User: Here is my target, the tRNA threonylcarbamoyladenosine biosynthesis protein TsaB from Aquisalimonas: MLALDAVTDACSVAVHDGDRVFCRFAVMPRQHAARMLPLIDEVLEEAGLVAADLGAVAWGHGPGAFTGVRIAAGVVQGIAWSRELPVVGVSTLAALAQGAYRRHGVRTVWSALDARMGEVYWGGYVLEEGADVMVAAVPDCVGDPAQVPVSRALADAAGIGTGWQAYRQALTERVGSPALVDGEALPDARDMLPLARHALRAGQWTTARDAAPVYLRDRVTG

And here is my starting nanobody: DVQLVESGGGLVQAGGSLRLSCAASGFNFNIIKMYWGRQAPGKGREWVSGIIPKLGITYYASSVKGRFTISRDNAKNTLYLQMNNLKPEDTALYYCATFAVPEDNPDEVYDYWGQGTQVTVSS

Predicted starting complex, target first:
Amino acid sequence: MLALDAVTDACSVAVHDGDRVFCRFAVMPRQHAARMLPLIDEVLEEAGLVAADLGAVAWGHGPGAFTGVRIAAGVVQGIAWSRELPVVGVSTLAALAQGAYRRHGVRTVWSALDARMGEVYWGGYVLEEGADVMVAAVPDCVGDPAQVPVSRALADAAGIGTGWQAYRQALTERVGSPALVDGEALPDARDMLPLARHALRAGQWTTARDAAPVYLRDRVTG
Amino acid sequence: DVQLVESGGGLVQAGGSLRLSCAASGFNFNIIKMYWGRQAPGKGREWVSGIIPKLGITYYASSVKGRFTISRDNAKNTLYLQMNNLKPEDTALYYCATFAVPEDNPDEVYDYWGQGTQVTVSS
Repeated sequence: MLALDAVTDACSVAVHDGDRVFCRFAVMPRQHAARMLPLIDEVLEEAGLVAADLGAVAWGHGPGAFTGVRIAAGVVQGIAWSRELPVVGVSTLAALAQGAYRRHGVRTVWSALDARMGEVYWGGYVLEEGADVMVAAVPDCVGDPAQVPVSRALADAAGIGTGWQAYRQALTERVGSPALVDGEALPDARDMLPLARHALRAGQWTTARDAAPVYLRDRVTG
Repeated sequence: DVQLVESGGGLVQAGGSLRLSCAASGFNFNIIKMYWGRQAPGKGREWVSGIIPKLGITYYASSVKGRFTISRDNAKNTLYLQMNNLKPEDTALYYCATFAVPEDNPDEVYDYWGQGTQVTVSS
């Protein structure tokens, strides 16, 4: 399975060969188009694979920067179409939460990305026991940090993502002060692999034709 | 700006062959994929075939798979479509396109389109 993400300033790719994970992650603002295909080529080469060996493709389908999401969608469509591969779109906010579980062992997460213009991309995630994957308890949304949805299931949640750096005070007043806050965390394609494998086992995948970005807010034409 | 110029269209009898070319030129840009589309009279656009040269990936619409072959000459920056065993239903305006990001404007992604070349297949 190949996973790729470009919806923030980070560009990342990961491949799971059934046994090991090979990944690249780099913060490279506005370089996603120049670097995504080379990064895919690098992880495939390190794994001793070619694109023809892929059994599925996962990608960060949003929320996030619309240019990066469109680049990722274009690459995914081309790869998956060649062999009619199953495609799994992974929430960017879910990937943030999964990364927090991997790095910190947290079981509940308020994922937040800075959506600019005084808004935040927001979602609440809880660890599904046995599967070791983060699942949505509060669906992904966009809105005013002072008015984001809340839940008692997330009373002890960690605060993860750039929305916590940009709107720390408003989010703290809204949902309380998390014991752990990581406002520099970015989505990573390696954290999309377990989420996508879980979705595949549940029969939750699409064809290349139906692979579409999730836009929570209207995008700028361009 | 990117310019895409198609050539090689024409009139051909059913069962015949044509080779389309698309010469790409313009400013520096990062090409993600290139592809051929077509538009029959009174029909919507449909994609035909695409390529991601960096990954060695080619893909085809089911209606043309096994009959058409896409290729790219990197040295000439030219996209090709070899069309074999042509059928009357292949009659269309064929255009090349590129999905790319300009190096001088990396915040925008574009589909660049050519003007097209007419292919007419007589029965």

Where do they meet?

Advisor: All structures and outcomes here are computed predictions, not measurements. The site is mostly helical, with a largely nonpolar surface formed by target Ala33, Leu37, Ile71, Gly74, Gly78, Ile79 and Trp81, bordered by target Arg30 and Arg70. All three CDR loops touch it. Numbering is sequential, not an antibody scheme, and residues are the nanobody's unless marked as the target's.

User: What does N30Y/I57V/E108G do?

Advisor: It is predicted to improve binding and becomes the parent sequence, the base for further mutations. In CDR1, Tyr30 keeps target Ala34 but gives up target Ala33. In CDR2, the shorter Val57 retains target Ile79 and eases off target Ala51. Position 108 only grazes target Thr67 either way. These contacts don't explain the gain.

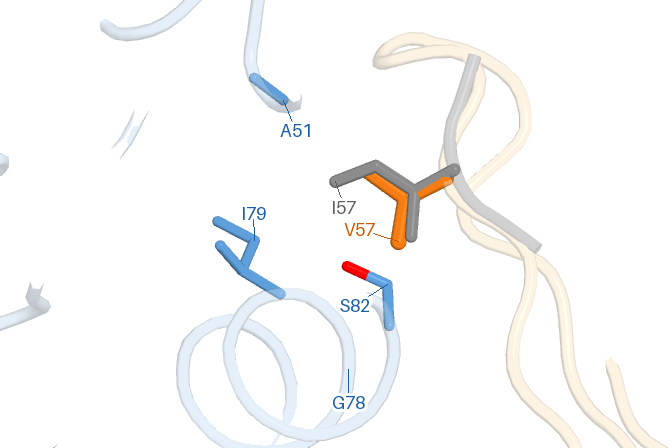
I57V beside target Ala51 and Ile79, with the old side chain gray, the new one orange and target residues blue. Each close-up shows one of several predicted models, with close polar atoms joined by dashes; the description keeps to bonds found in a majority of the models.

User: And Y30L/V101Y/V109M?

Advisor: This variant is far less likely to bind, by the model, and has no reliable placement. In the parent's CDR3, Val101 rests on target Ala33, and Val109 on target Thr67, Arg70 and Ile71. Larger side chains may not fit there, though losing Tyr30's ring could also matter.

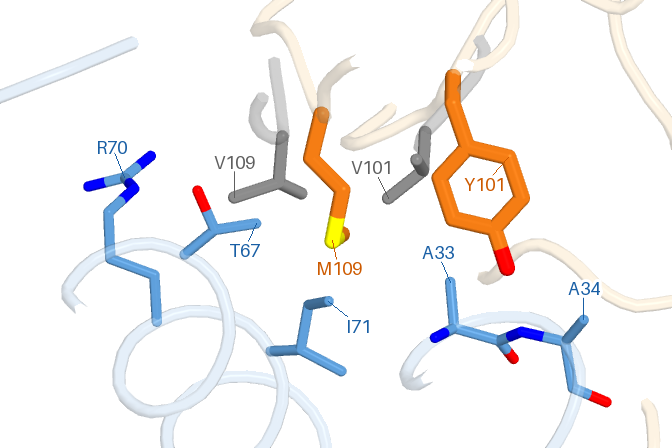
V109M and V101Y overlaid on the parent's pose, near target Ala33, Thr67, Arg70 and Ile71.

User: What about Y30F/L55D/V109F?

Advisor: It is predicted to destabilize the complex severely, leaving the pose uncertain. Leu55 in CDR2 lies against target Leu37, Ile40 and Ile79, where burying a charged aspartate would probably be costly. Phe109 may also crowd the target, while Phe30 merely drops a hydroxyl.

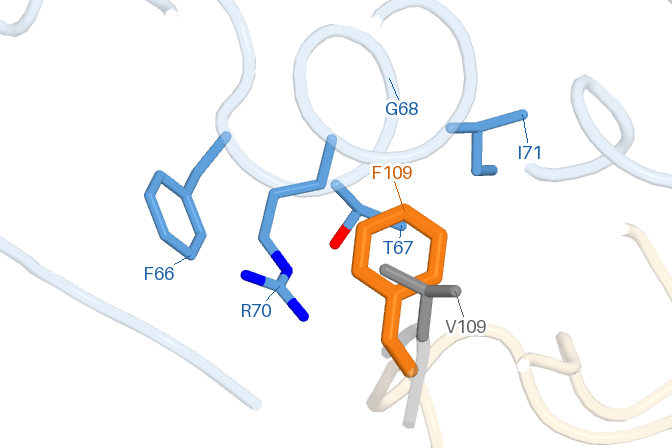
V109F overlaid on the parent's pose, near target Thr67, Arg70 and Ile71.

User: How does F29S/Y59N/V109A fare?

Advisor: The model finds it more likely to bind, so it becomes the parent sequence. Like the tyrosine, Asn59 in CDR2 contacts target Trp81 and Ser82, but its amide adds hydrogen bonds to that serine and the backbone of target Gly78. Ala109 sheds valine's packing and makes a backbone hydrogen bond to target Arg70. Ile32 shifts from target Ile71 to target Ala33 and Val75, and Ile52 gains target Ile79. Position 29 has no lasting contact. The hydrogen bonds plausibly help, but no mutation is isolated.

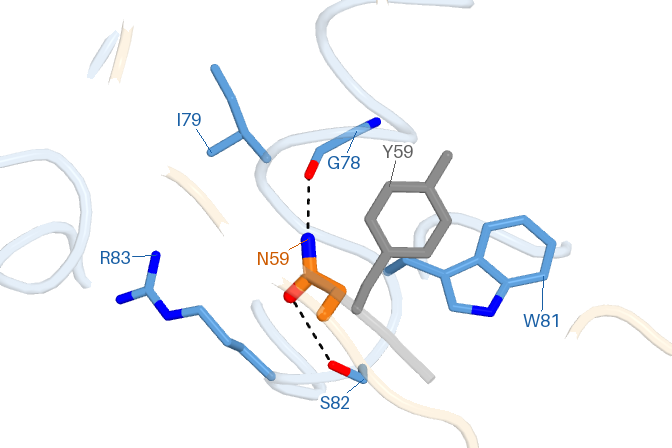
Y59N with target Gly78, Trp81 and Ser82.

User: What happens with L55M/V57I/V101W?

Advisor: Binding is predicted to be greatly impaired, and no dependable pose emerges. Val101 sits against target Ala33 and Ile71, where tryptophan may be too bulky. Flexible methionine may fit less well than Leu55 beside target Leu37 and Ile40. Ile57 simply restores the starting residue.

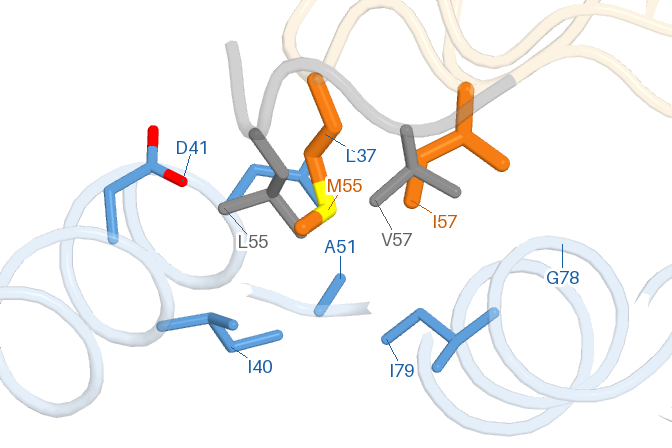
L55M and V57I with target Leu37, Ile40, Ala51 and Ile79.

User: And L55F/N59Q/G108L?

Advisor: These mutations are predicted to destabilize the complex sharply. Without a trustworthy pose, the causes are guesses: Phe55 may overfill leucine's place, and the longer Gln59 may miss the hydrogen bonds to target Gly78 and Ser82. Leu108 could also restrict CDR3's shape.

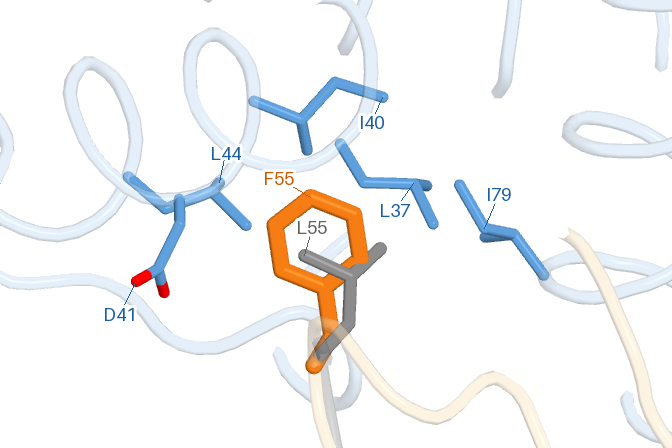
L55F overlaid on the parent's pose, near target Leu37, Ile40 and Ile79.

User: What of V57I/F99Y/Y110I?

Advisor: By the model, binding is much less likely, with no settled arrangement. Phe99 in CDR3 lies over target Arg70, Ile71 and Gly74, where an added hydroxyl might lack room or a partner. Val57 and Tyr110 only brush the target, though Tyr110 could support the loop.

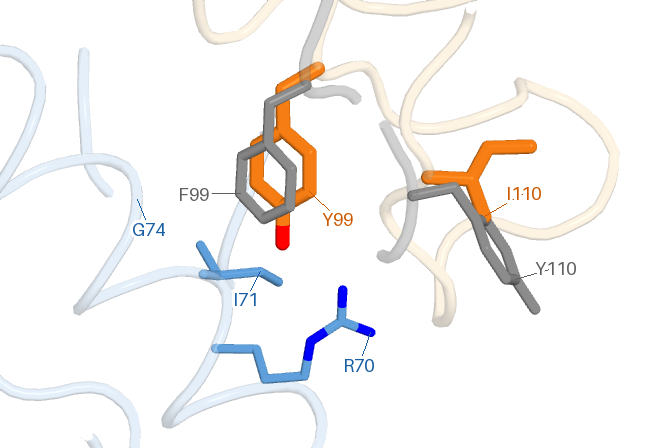
F99Y and Y110I with target Arg70, Ile71 and Gly74.

User: How about Y30L/F99H/D107E?

Advisor: It is predicted to impair binding heavily, and its placement is unresolved. In CDR3, Asp107 forms a salt bridge with target Arg30 and a backbone hydrogen bond to target Thr67. Glutamate keeps the charge but may upset that geometry. His99 is more polar than phenylalanine, and Leu30 removes the ring beside target Ala33 and Ala34. Any of these could contribute.

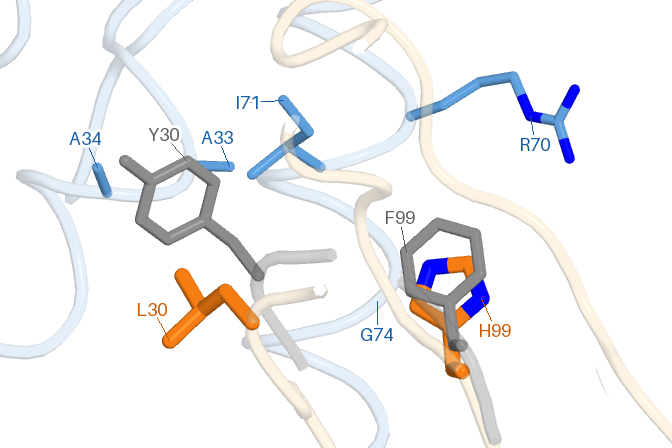
F99H and Y30L with target Ala33, Ala34, Ile71 and Gly74.

User: What does I52W/P106Q/D107S do?

Advisor: The complex is predicted to be strongly destabilized, with no convincing pose. Ile52 in CDR2 nestles against target Leu37, Gly78 and Ile79, probably too tightly for tryptophan. The other mutations replace both partners of target Arg30, the proline touching it and the aspartate balancing its charge.

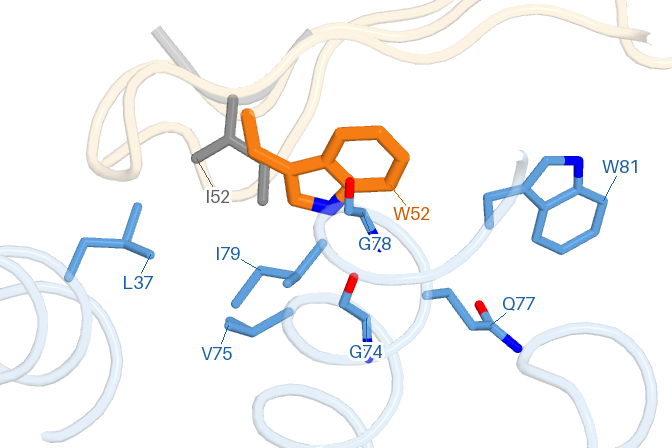
I52W overlaid on the parent's pose, near target Leu37, Gly78 and Ile79.

User: And I32R/D107H/D111S?

Advisor: This variant is far less likely to bind according to the model, which cannot place it reliably. Arg32 puts a charge where CDR1's isoleucine meets nonpolar target Ala33 and Val75. Removing both aspartates may also weaken attraction to target Arg30 and Arg70, although Asp111 only skims the latter.

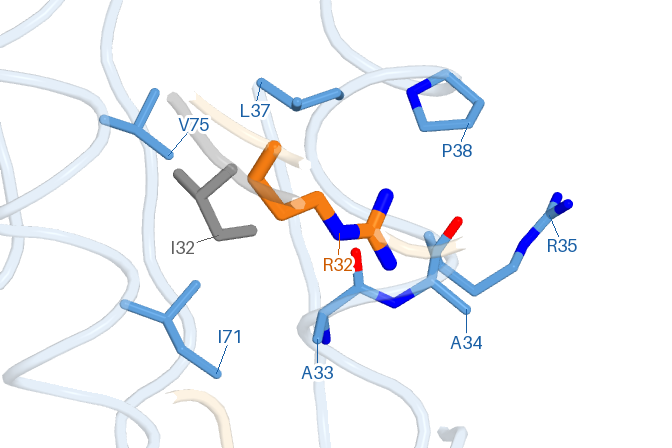
I32R overlaid on the parent's pose, near target Ala33 and Val75.

User: What about M34E/P106L?

Advisor: The pair is predicted to stabilize the complex and joins the parent sequence. Leu106 leans on target Arg30 as proline did, and position 34 has no persistent contact before or after. Lys33 even loses its hydrogen bond to the backbone of target Gly74, so the contacts leave this gain unexplained.

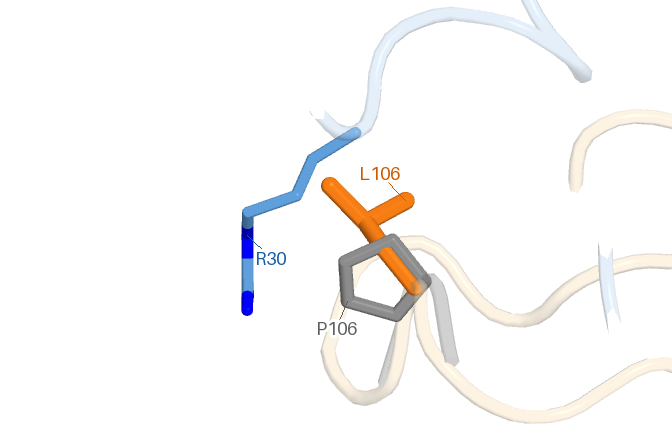
P106L beside target Arg30.

User: How does K33L/K54F/G56N compare?

Advisor: Binding is predicted to improve, making this the parent sequence. In CDR2, Lys54 touches target Leu37, whereas Phe54 also covers target Pro38, a nonpolar pair that plausibly suits a ring. Leu33 gives up lysine's hydrogen bond to target Gln77 and hardly reaches the surface, and position 56 still makes no regular contact. Elsewhere, Phe99 regains target Ile71, while Leu55 loses target Ile79 and Ala109 its hydrogen bond. No single mutation can take the credit.

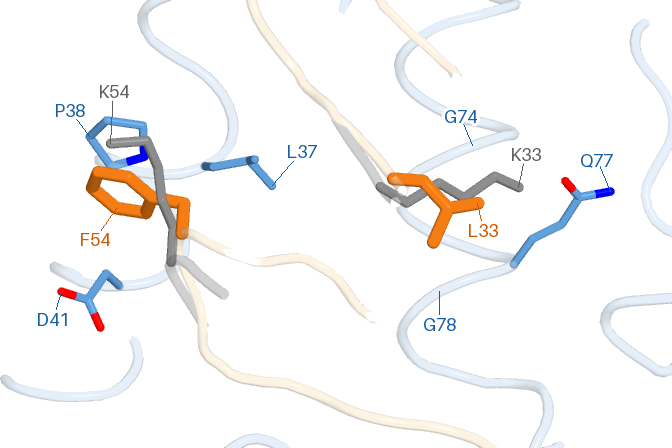
K54F and K33L with target Leu37, Pro38, Gly74 and Gln77.

User: And F54Y/V57F/N59Y?

Advisor: It is predicted to impair binding. Tyr54 adds target Asp41, and Phe57 settles against target Ala51, Ala52 and Ile79. However, Tyr59 just rests on target Gly78, losing asparagine's hydrogen bond there and its contacts with target Trp81 and Ser82. That loss may outweigh the extra packing, consistent with the earlier variant containing Y59N.

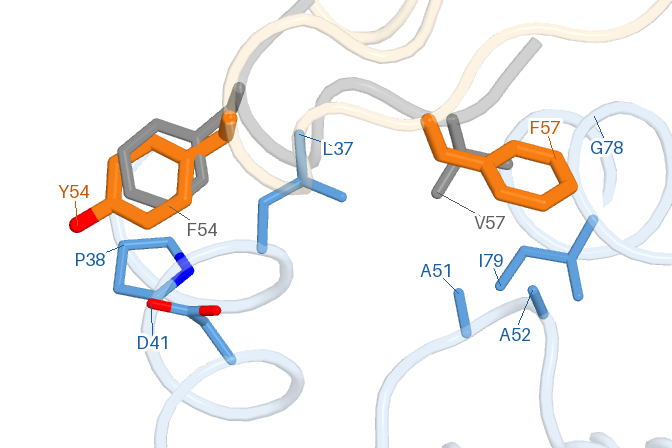
F54Y and V57F with target Leu37, Asp41, Ala51 and Ile79.

User: What happens with Y30A/F99L?

Advisor: The model rates it less likely to bind. Ala30 no longer reaches target Ala33 and Ala34, and Leu99 keeps target Arg70 but loses target Ile71 and Gly74. Leu33 and Asp107 gain some packing, apparently too little to replace the two rings.

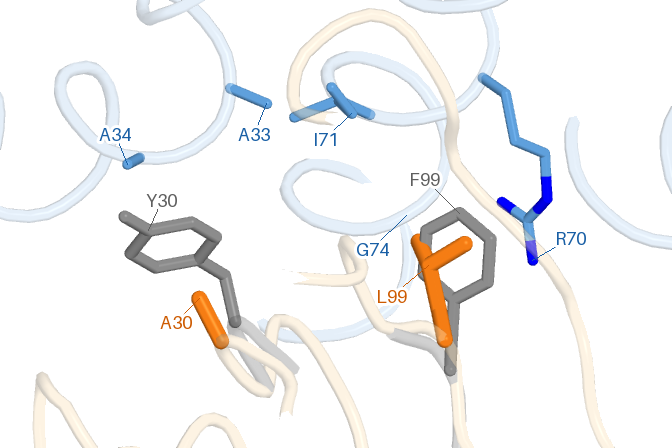
F99L and Y30A with target Ala33, Ala34, Arg70, Ile71 and Gly74.

User: Which design comes out best?

Advisor: The parent sequence reached with K33L/K54F/G56N: DVQLVESGGGLVQAGGSLRLSCAASGFNSYIILEYWGRQAPGKGREWVSGIIPFLNVTNYASSVKGRFTISRDNAKNTLYLQMNNLKPEDTALYYCATFAVPEDNLDGAYDYWGQGTQVTVSS

It also carries N30Y/I57V/E108G, F29S/Y59N/V109A and M34E/P106L. By the model, it is far more likely to bind than the starting nanobody, though confidence in its interface is moderate.

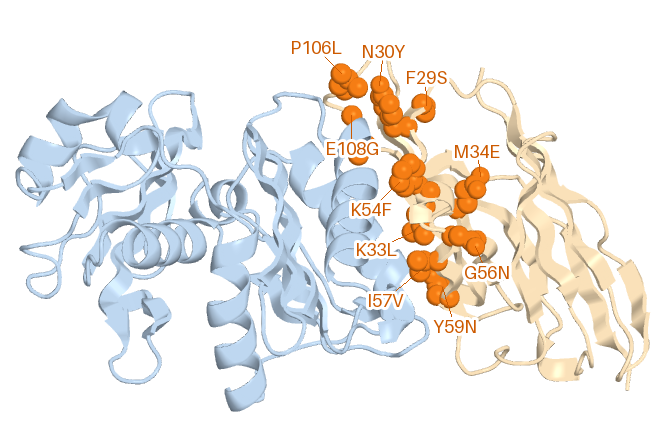
The final complex, with the target pale blue, the nanobody pale orange and side chains that differ from the start as orange spheres.

User: So what does this target want from a binder?

Advisor: The predictions favor closely fitted nonpolar side chains: aromatic Tyr30 on target Ala33 and Ala34, Phe54 on target Leu37 and Pro38, Phe99 over target Ile71 and Gly74, and aliphatic Ile52, Leu55 and Val101 against the same helices. Framework Trp47, never varied, meets target Trp81.

They also favor short polar partners, with Asn59 hydrogen bonding to target Gly78, and Asp107 and Asp111 pairing with target Arg30 and Arg70 respectively.

They argue against extra bulk at 52, 55, 101 and 109, charge at 32 or 55, and replacing Tyr30, Asn59, Phe99 or Asp107. Since the mutations come in groups, each preference remains an inference.